The target is eL38, a protein of the eukaryotic large ribosomal subunit.

Target sequence: MRKCRAHFRFLRSGCGVLSKPNRSTVPRVSVTALQPRKIEEIKDFLLTARRKDAKSVKIKKNKDNVKFKVRCSRYLYTLVITDKEKAEKLKQSLPPGLAVKELK

Starting minibinder: GRRLYRAVERIFDRTILEVESIVLREGNVTDYEILMMLYNFTLDEAEDYVYKNEEFKSVSDSEIEATIMIFVQEMADLLAQ

Predicted complex (target, then binder):
């Protein structure tokens, strides 16, 4: 176990006590339960990107779609667009103060 | 592969530092939110890294996700203690 990972437990517990193995049977974490928050419509993505806690947007062009991800303080929100012309319009409509990174 | 595991591990460890900073700054972050941030932020960076790297061109999305879940599950176990 890496030192940084153990530090998280220490921080949350408020003391330096290490493990108590009686809780080793934590239910398995499901990938589905951890998925990013999915946005269905462009207008809702723009509203999210305009939030005061929005930090950055990443744009990834895939073969069949364009994926936009806005990172807010705690959450990552995603929008998938298949129409490349709409994706370009959205890219141009992003708030001007928001850091935007286009991934190839 | 072991190269994917090590790459994801490096990214995950960096992500731990980011998430710790968020927890300290904002407070009131639940264990579920910690795990969600660790998974999603690590996956975001891992996809970018794998996409750019020829040695991983045969790596599937599910393979990346499964590798990340190794570290996320370890953290979930730790947080539950």
């Amino acid at each position: 176990m890496r030192k940084c990972r153990a530090h998280f437990r220490f921080l949350r517990s408020g003391c330096g006590v290490l493990s108590k193995p009686n809780r080793s049977t934590v239910p398995r974490v499901s990938v589905t339960a951890l998925q990013p928050r999915k946005i269905e419509e462009i207008k809702d993505f723009l509203l999210t990107a305009r939030r005061k806690d929005a930090k950055s947007v990443k744009i990834k062009k895939n073969k069949d779609n364009v994926k936009f991800k806005v990172r807010c303080s705690r959450y990552l929100y995603t929008l998938v667009i298949t129409d490349k012309e709409k994706a370009e319009k959205l890219k141009q409509s992003l708030p001007p103060g928001l850091a935007v990174k286009e991934l190839k | 592969g072991r190269r994917l595991y090590r790459a994801v591990e490096r990214i995950f460890d960096r992500t731990i530092l980011e998430v710790e900073s968020i927890v300290l700054r904002e407070g009131n972050v639940t264990d579920y939110e910690i795990l969600m941030m660790l998974y999603n932020f690590t996956l975001d960076e891992a996809e970018d890294y794998v996409y750019k790297n020829e040695e991983f061109k045969s790596v599937s999305d599910s393979e990346i996700e499964a590798t990340i879940m190794i570290f996320v599950q370890e953290m979930a176990d730790l947080l539950a203690q």

All structures and changes in binding described here are computed predictions, and none has been checked by experiment.

## Mutant 1: all three helices

What happens when the binder takes tryptophan in place of Phe12, methionine in place of Leu24, aspartate in place of Glu45 and glutamine in place of Val72? Leu24 rests on target Leu11, while the others only graze target Arg5, Lys58 and Leu34, respectively.

Result: The mutant ranks worse and is dropped. Met24 keeps the Leu11 contact and Asp45 pairs with target Lys58 and Arg71, but the binder shifts, losing contacts with target Arg5 and Leu34. No single substitution can be blamed.

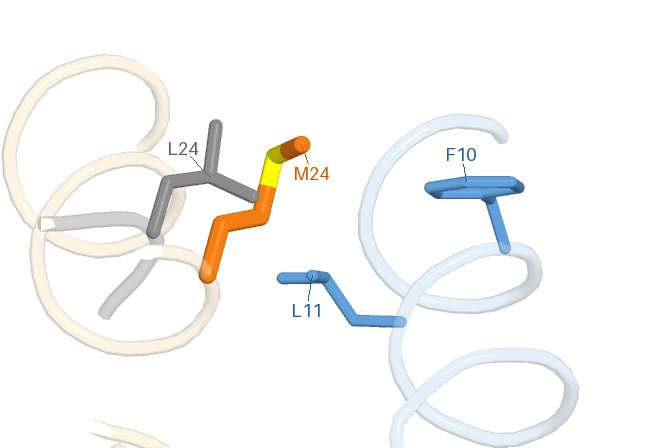
Methionine in place of Leu24 near target Phe10 and Leu11, with the old side chain gray, the new one orange and target residues blue. Only one of the repeated predictions is pictured each time, with dashes for its possible hydrogen bonds; the text follows the consensus of the predictions, so the two can differ.

## Mutant 2: position 36

Binder Met36 lies against target Tyr75. How does glutamine in its place fare?

Result: The substitution is predicted to be neutral and is not kept. Gln36 touches target Leu34 and hydrogen-bonds to the backbone of target Gln35, perhaps offsetting lost contacts, including those of binder Tyr51.

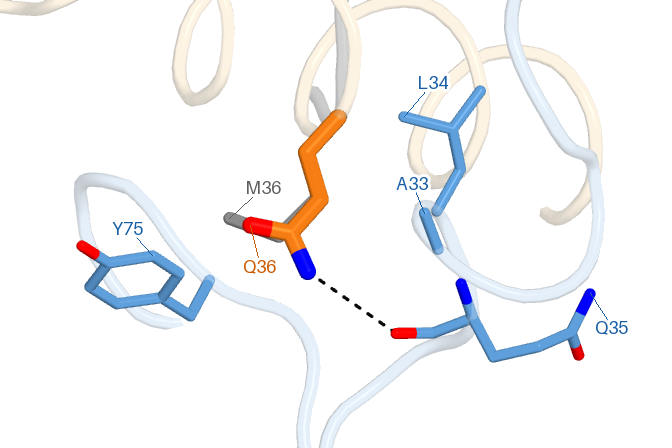
Glutamine in place of Met36, with target Leu34, Gln35 and Tyr75.

## Mutant 3: positions 48, 51, 52 and 61

What follows from glutamate in place of Asp48, phenylalanine in place of Tyr51, asparagine in place of Lys52 and glutamate in place of Asp61? Asp48 pairs with target Lys58, Tyr51 touches and hydrogen-bonds to target Lys104, and Lys52 sits near the like charge of target Lys101. Asp61 has no steady partner.

Result: This mutant ranks better and becomes the working design. The longer Glu48 forms salt bridges to both Lys58 and Lys101, and Phe51 lies against target Leu103 and Lys104. Asn52 removes a likely repulsion, so better charge matching may explain the group's predicted gain.

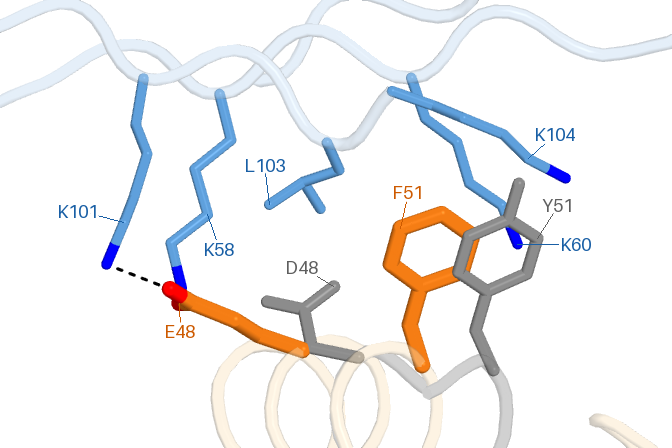
Glutamate in place of Asp48 and phenylalanine in place of Tyr51, with target Lys58, Lys101, Leu103 and Lys104.

## Mutant 4: three glutamates and a valine

Binder Glu9, Glu26 and Glu47 pair with target Arg5, Arg74 and Lys69, respectively, and Val72 brushes target Leu34. What about tryptophan in place of Glu9, leucine in place of Glu26, glycine in place of Glu47 and serine in place of Val72?

Result: The mutant ranks far worse and is discarded. It cannot be placed reliably on the target, so its contacts are unknown. Removing acidic partners of a basic surface is a plausible cause.

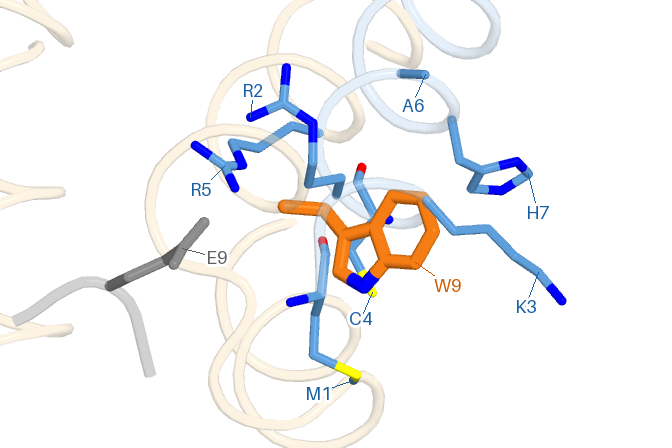
Tryptophan in place of Glu9 near target Arg2 and Arg5, with the mutant laid onto the earlier pose.

## Mutant 5: positions 12, 22, 28 and 71

What is the effect of isoleucine in place of Phe12, leucine in place of Ile22, glutamine in place of Asn28 and isoleucine in place of Phe71? Both phenylalanines lean on target Arg5, and the other two skim target Arg74.

Result: Binding is predicted to weaken, so the working design stays. Leu22 settles against target Ser73 and Arg74, but binder Glu26 and Gly27 lose hydrogen bonds there. Neither isoleucine holds Arg5, possibly because flat rings suit arginine better.

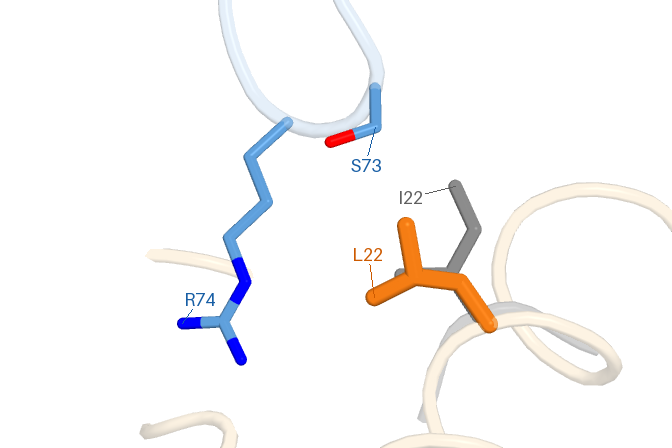
Leucine in place of Ile22 beside target Ser73 and Arg74, with the old binder laid onto the new pose.

## Mutant 6: position 45

Binder Glu45 now forms a salt bridge with target Lys58. What does aspartate in its place do alone?

Result: It is predicted to be beneficial and is carried forward. Asp45 pairs with both Lys58 and target Arg71, and binder Asp44 also engages Arg71. The shorter side chain may position its charge better. Mutant 1 contained this same substitution, showing how a group can mask a useful member.

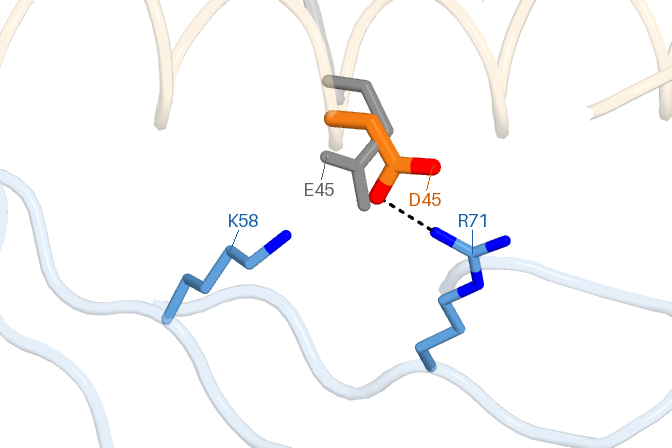
Aspartate in place of Glu45, with target Lys58 and Arg71.

## Mutant 7: helix 2 and the loops

How does the binder respond to serine in place of Thr30, glutamine in place of Met36, phenylalanine in place of Asp44 and glycine in place of Ser58? Met36 touches target Leu34 and Tyr75. Asp44 pairs with target Lys58, Lys69 and Arg71 and touches target Leu76. Neither loop residue has a steady contact.

Result: The mutant is predicted to bind more tightly and becomes the working design. Phe44 gives up the salt bridges but spreads across target Ser56, Lys58, Lys69, Arg71 and Leu76. Lysine and arginine have long hydrocarbon stems that can cradle a ring. Phe44 is the likeliest contributor, since Gln36 was neutral earlier, but it is not tested alone.

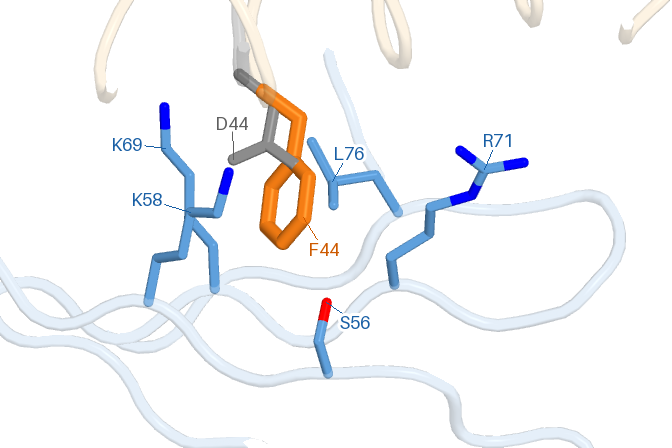
Phenylalanine in place of Asp44, with target Ser56, Lys58, Lys69, Arg71 and Leu76.

## Mutant 8: position 32

Binder Tyr32 touches target Leu34 and hydrogen-bonds to the backbone of target Ala33. What changes with phenylalanine in its place?

Result: The ranking barely moves, and tyrosine stays. Phe32 lies against both residues without the hydrogen bond, suggesting that the hydroxyl is dispensable.

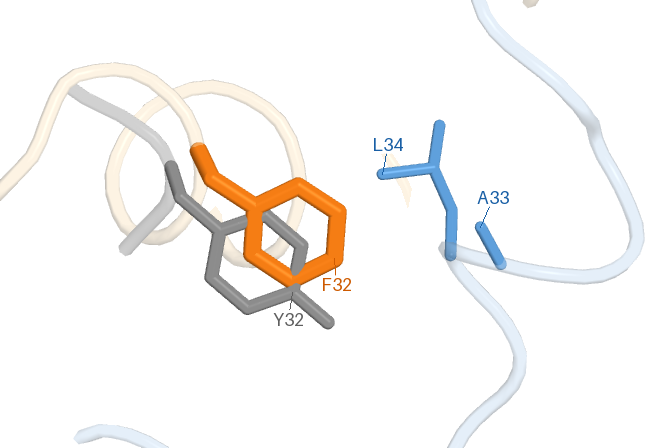
Phenylalanine in place of Tyr32, with target Ala33 and Leu34.

## Mutant 9: position 62

Binder Ser62, in helix 3, has no steady target contact. Does glutamate in its place matter?

Result: The prediction is essentially unchanged, and serine stays. Glu62 finds no partner either, so added negative charge alone seems insufficient.

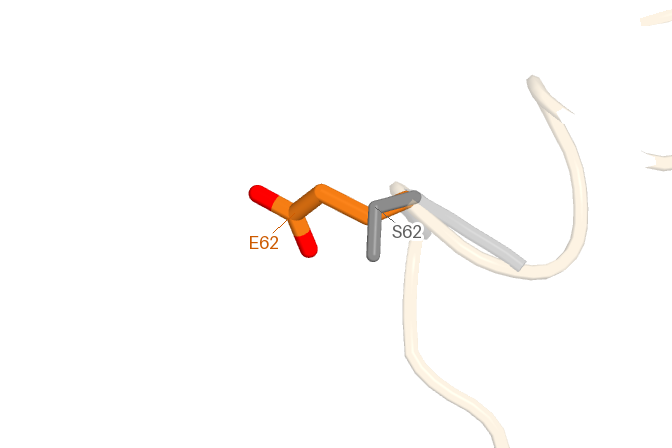
Glutamate in place of Ser62, with no target residue close enough to draw.

## Mutant 10: four acidic residues

What comes of aspartate in place of Glu9, glutamine in place of Glu33, glycine in place of Asp45 and leucine in place of Glu48? Glu9 pairs with target Arg5, Glu33 with target Arg74 and Tyr75, Asp45 with target Lys58, and Glu48 with target Lys58 and Lys101.

Result: A large predicted loss rules this mutant out. Asp9 keeps its salt bridge, but Gln33 and Gly45 largely disengage, and Leu48 touches the lysines without balancing their charge. The lost salt bridges probably matter, and glycine may also loosen helix 2.

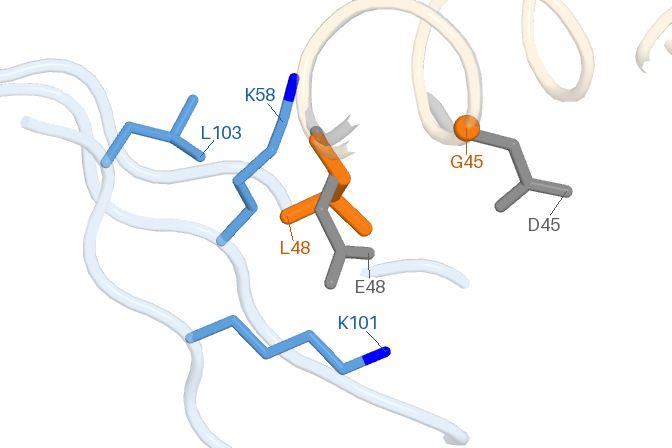
Leucine in place of Glu48 and glycine in place of Asp45, with target Lys58, Lys101 and Leu103.

## Mutant 11: positions 32, 40, 51 and 79

Where does the binder rank with aspartate in place of Tyr32, isoleucine in place of Asn40, tryptophan in place of Phe51 and tryptophan in place of Leu79? Tyr32 and Asn40 hydrogen-bond to the target backbone at Ala33 and Leu34, respectively. Phe51 touches target Lys60, and Leu79 target Phe8 and Arg12.

Result: It ranks far worse and is set aside. Asp32 loses contact, and Ile40 sits against target Pro36, Tyr75 and Leu76 without the hydrogen bond. Trp51 adds target Leu103, while Trp79 moves to target Arg9. Weaker contact around Leu34 and Phe8 may be responsible.

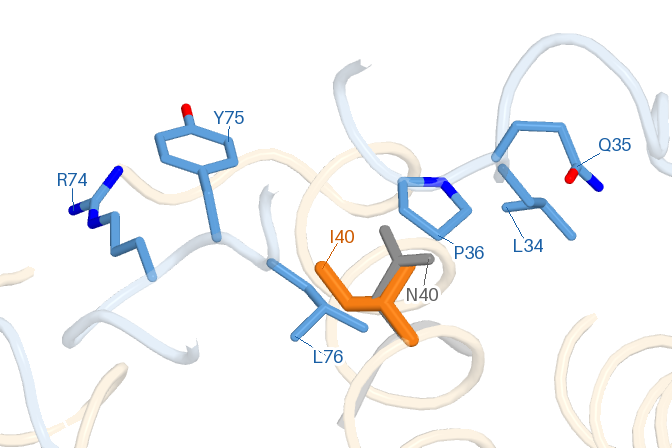
Isoleucine in place of Asn40, with target Leu34, Pro36, Tyr75 and Leu76.

## Mutant 12: positions 2, 32 and 39

What about serine in place of binder Arg2, phenylalanine in place of Tyr32 and leucine in place of Tyr39? Arg2 has no steady contact. Both tyrosines touch target Leu34, and they hydrogen-bond to target Ala33 and Gln35, respectively.

Result: Tighter binding is predicted, and all three enter the working design. Phe32 and Leu39 keep the Leu34 contact, binder Leu35 joins them, and binder Glu65 reaches target Val31. Phe32 alone was neutral, so the benefit may come from closer nonpolar packing around Leu39, from shedding a positive charge, or from the combination.

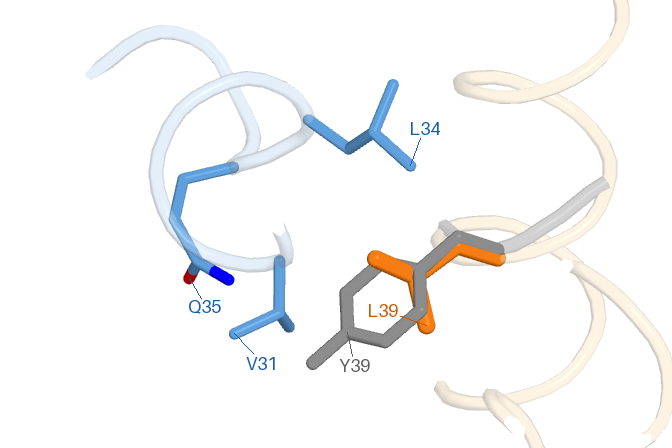
Leucine in place of Tyr39, with target Val31, Leu34 and Gln35.

## Mutant 13: position 77

Binder Asp77 rests on target Val26. How does glutamate in its place compare?

Result: It ranks about level and is not adopted. Glu77 also reaches target Pro21, but this nonpolar contact probably offers an acid little.

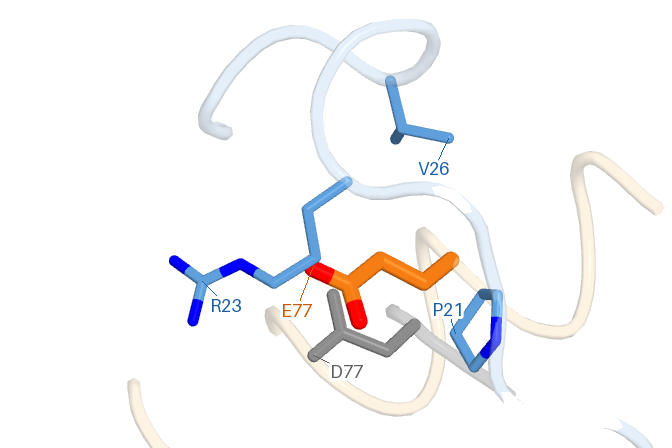
Glutamate in place of Asp77, with target Pro21, Arg23 and Val26.

## Mutant 14: position 39

Binder Leu39 sits against target Leu34. What does phenylalanine in its place do?

Result: The substitution is predicted to be neutral, and leucine stays. Phe39 still covers Leu34, though binder Leu35 and Glu65 lose contacts. Either hydrophobic side chain appears to serve.

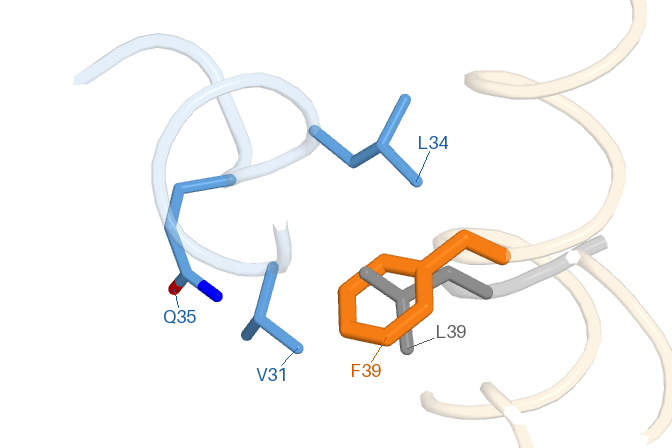
Phenylalanine in place of Leu39, with target Val31, Leu34 and Gln35.

## Mutant 15: positions 16, 39, 43 and 52

What follows from valine in place of Ile16, tyrosine in place of Leu39, valine in place of Leu43 and serine in place of Asn52? Ile16 touches target Cys4 and Phe8, Leu39 touches target Leu34, and Leu43 grazes target Lys69. Asn52 hydrogen-bonds to the backbone of target Lys104.

Result: The mutant is predicted to bind more weakly and is dropped. The first three positions keep their partners, but Ser52 loses the hydrogen bond, and binder Leu35 and Glu65 lose packing. That packing also vanished in neutral mutant 14, so it is unlikely to be the whole explanation.

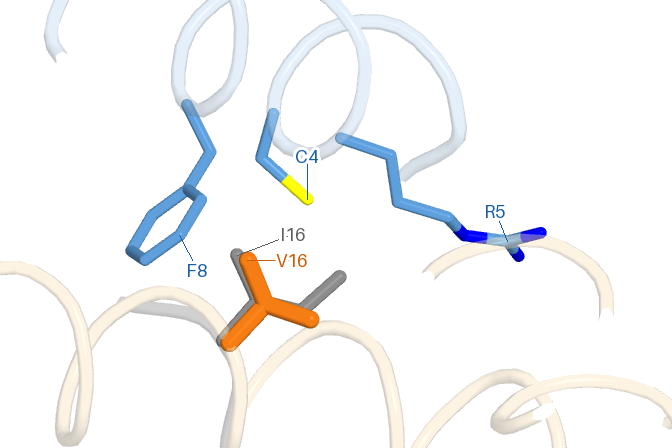
Valine in place of Ile16, with target Cys4, Arg5 and Phe8.

## Mutant 16: positions 9, 13, 33 and 71

How does the binder fare with methionine in place of both Glu9 and Asp13, proline in place of Glu33 and leucine in place of Phe71? Glu9 grazes target Arg2, Phe71 leans on it, and Asp13 touches target Cys4. Glu33 bonds to target Arg74 and Tyr75.

Result: The predicted loss is large, and the working design stands. The binder shifts, Met9 meets target Leu18, and Pro33 and Leu71 lose contact. Proline removes a salt bridge and may distort helix 2, though its share of the loss is unknown.

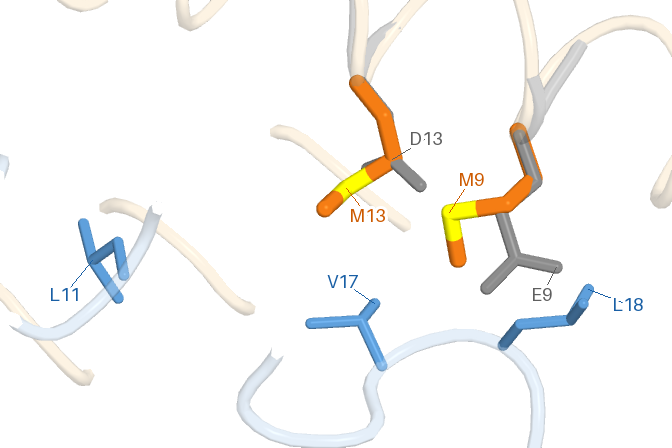
Methionine in place of Glu9 and Asp13 near target Leu11 and Leu18, with the old binder laid onto the new pose.

## Mutant 17: position 73

Binder Gln73 lies along target Arg28 and Val29 and hydrogen-bonds to the backbone of target Pro27 and Val29. What happens with glycine in its place?

Result: The substitution is predicted to be deleterious and is not kept. Gly73 makes only a backbone hydrogen bond to Arg28, and binder Glu65 loses target Val31 and Gln35. The glutamine side chain probably anchors this target loop, and glycine may also weaken helix 3.

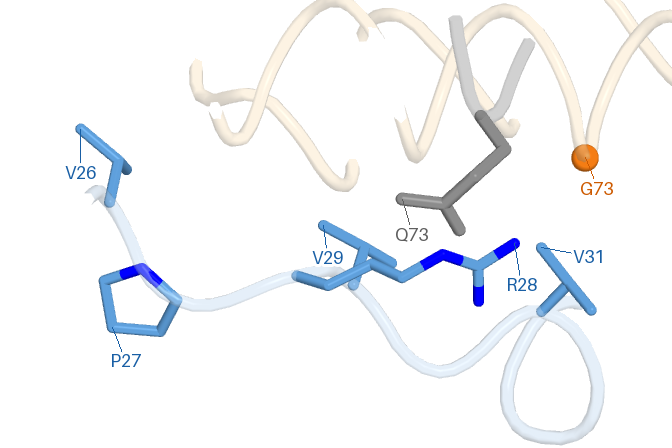
Glycine in place of Gln73, with target Pro27, Arg28 and Val29.

## What the target wants

The best design is mutant 12, which also carries the substitutions of mutants 3, 6 and 7 and ranks far better than the start.

Final sequence: GSRLYRAVERIFDRTILEVESIVLREGNVSDFEILQMLLNFTLFDAEEYVFNNEEFKGVSESEIEATIMIFVQEMADLLAQ

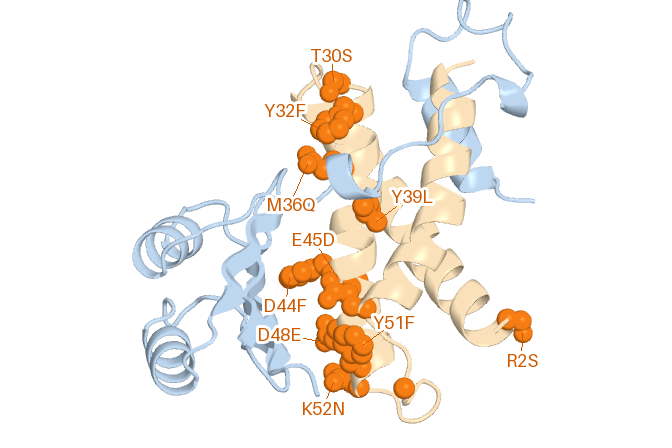
The final complex, with the target pale blue, the binder pale orange and side chains that differ from the start as orange spheres.

The predictions favor acids placed directly against the target's basic residues: binder Glu26 and Glu33 at Arg74, Asp45 and Glu48 at Lys58, Glu48 also at Lys101, and Glu47 at Lys69. Amid these charges, a phenylalanine at binder position 44 appears to suit the patch around target Leu76.

Target Leu34 is best surrounded by nonpolar side chains, with an aromatic ring at binder position 32 and leucine or phenylalanine at 39. Binder Ile16 and Met75 cover target Phe8. The amides of binder Asn40, Asn52 and Gln73 hold exposed target backbone, with Gln73 the only one tested alone.

The predictions argue against stripping several paired acids at once, placing a positive charge near target Lys101, and putting glycine or proline at helical contact positions, though most of this evidence comes from combined substitutions.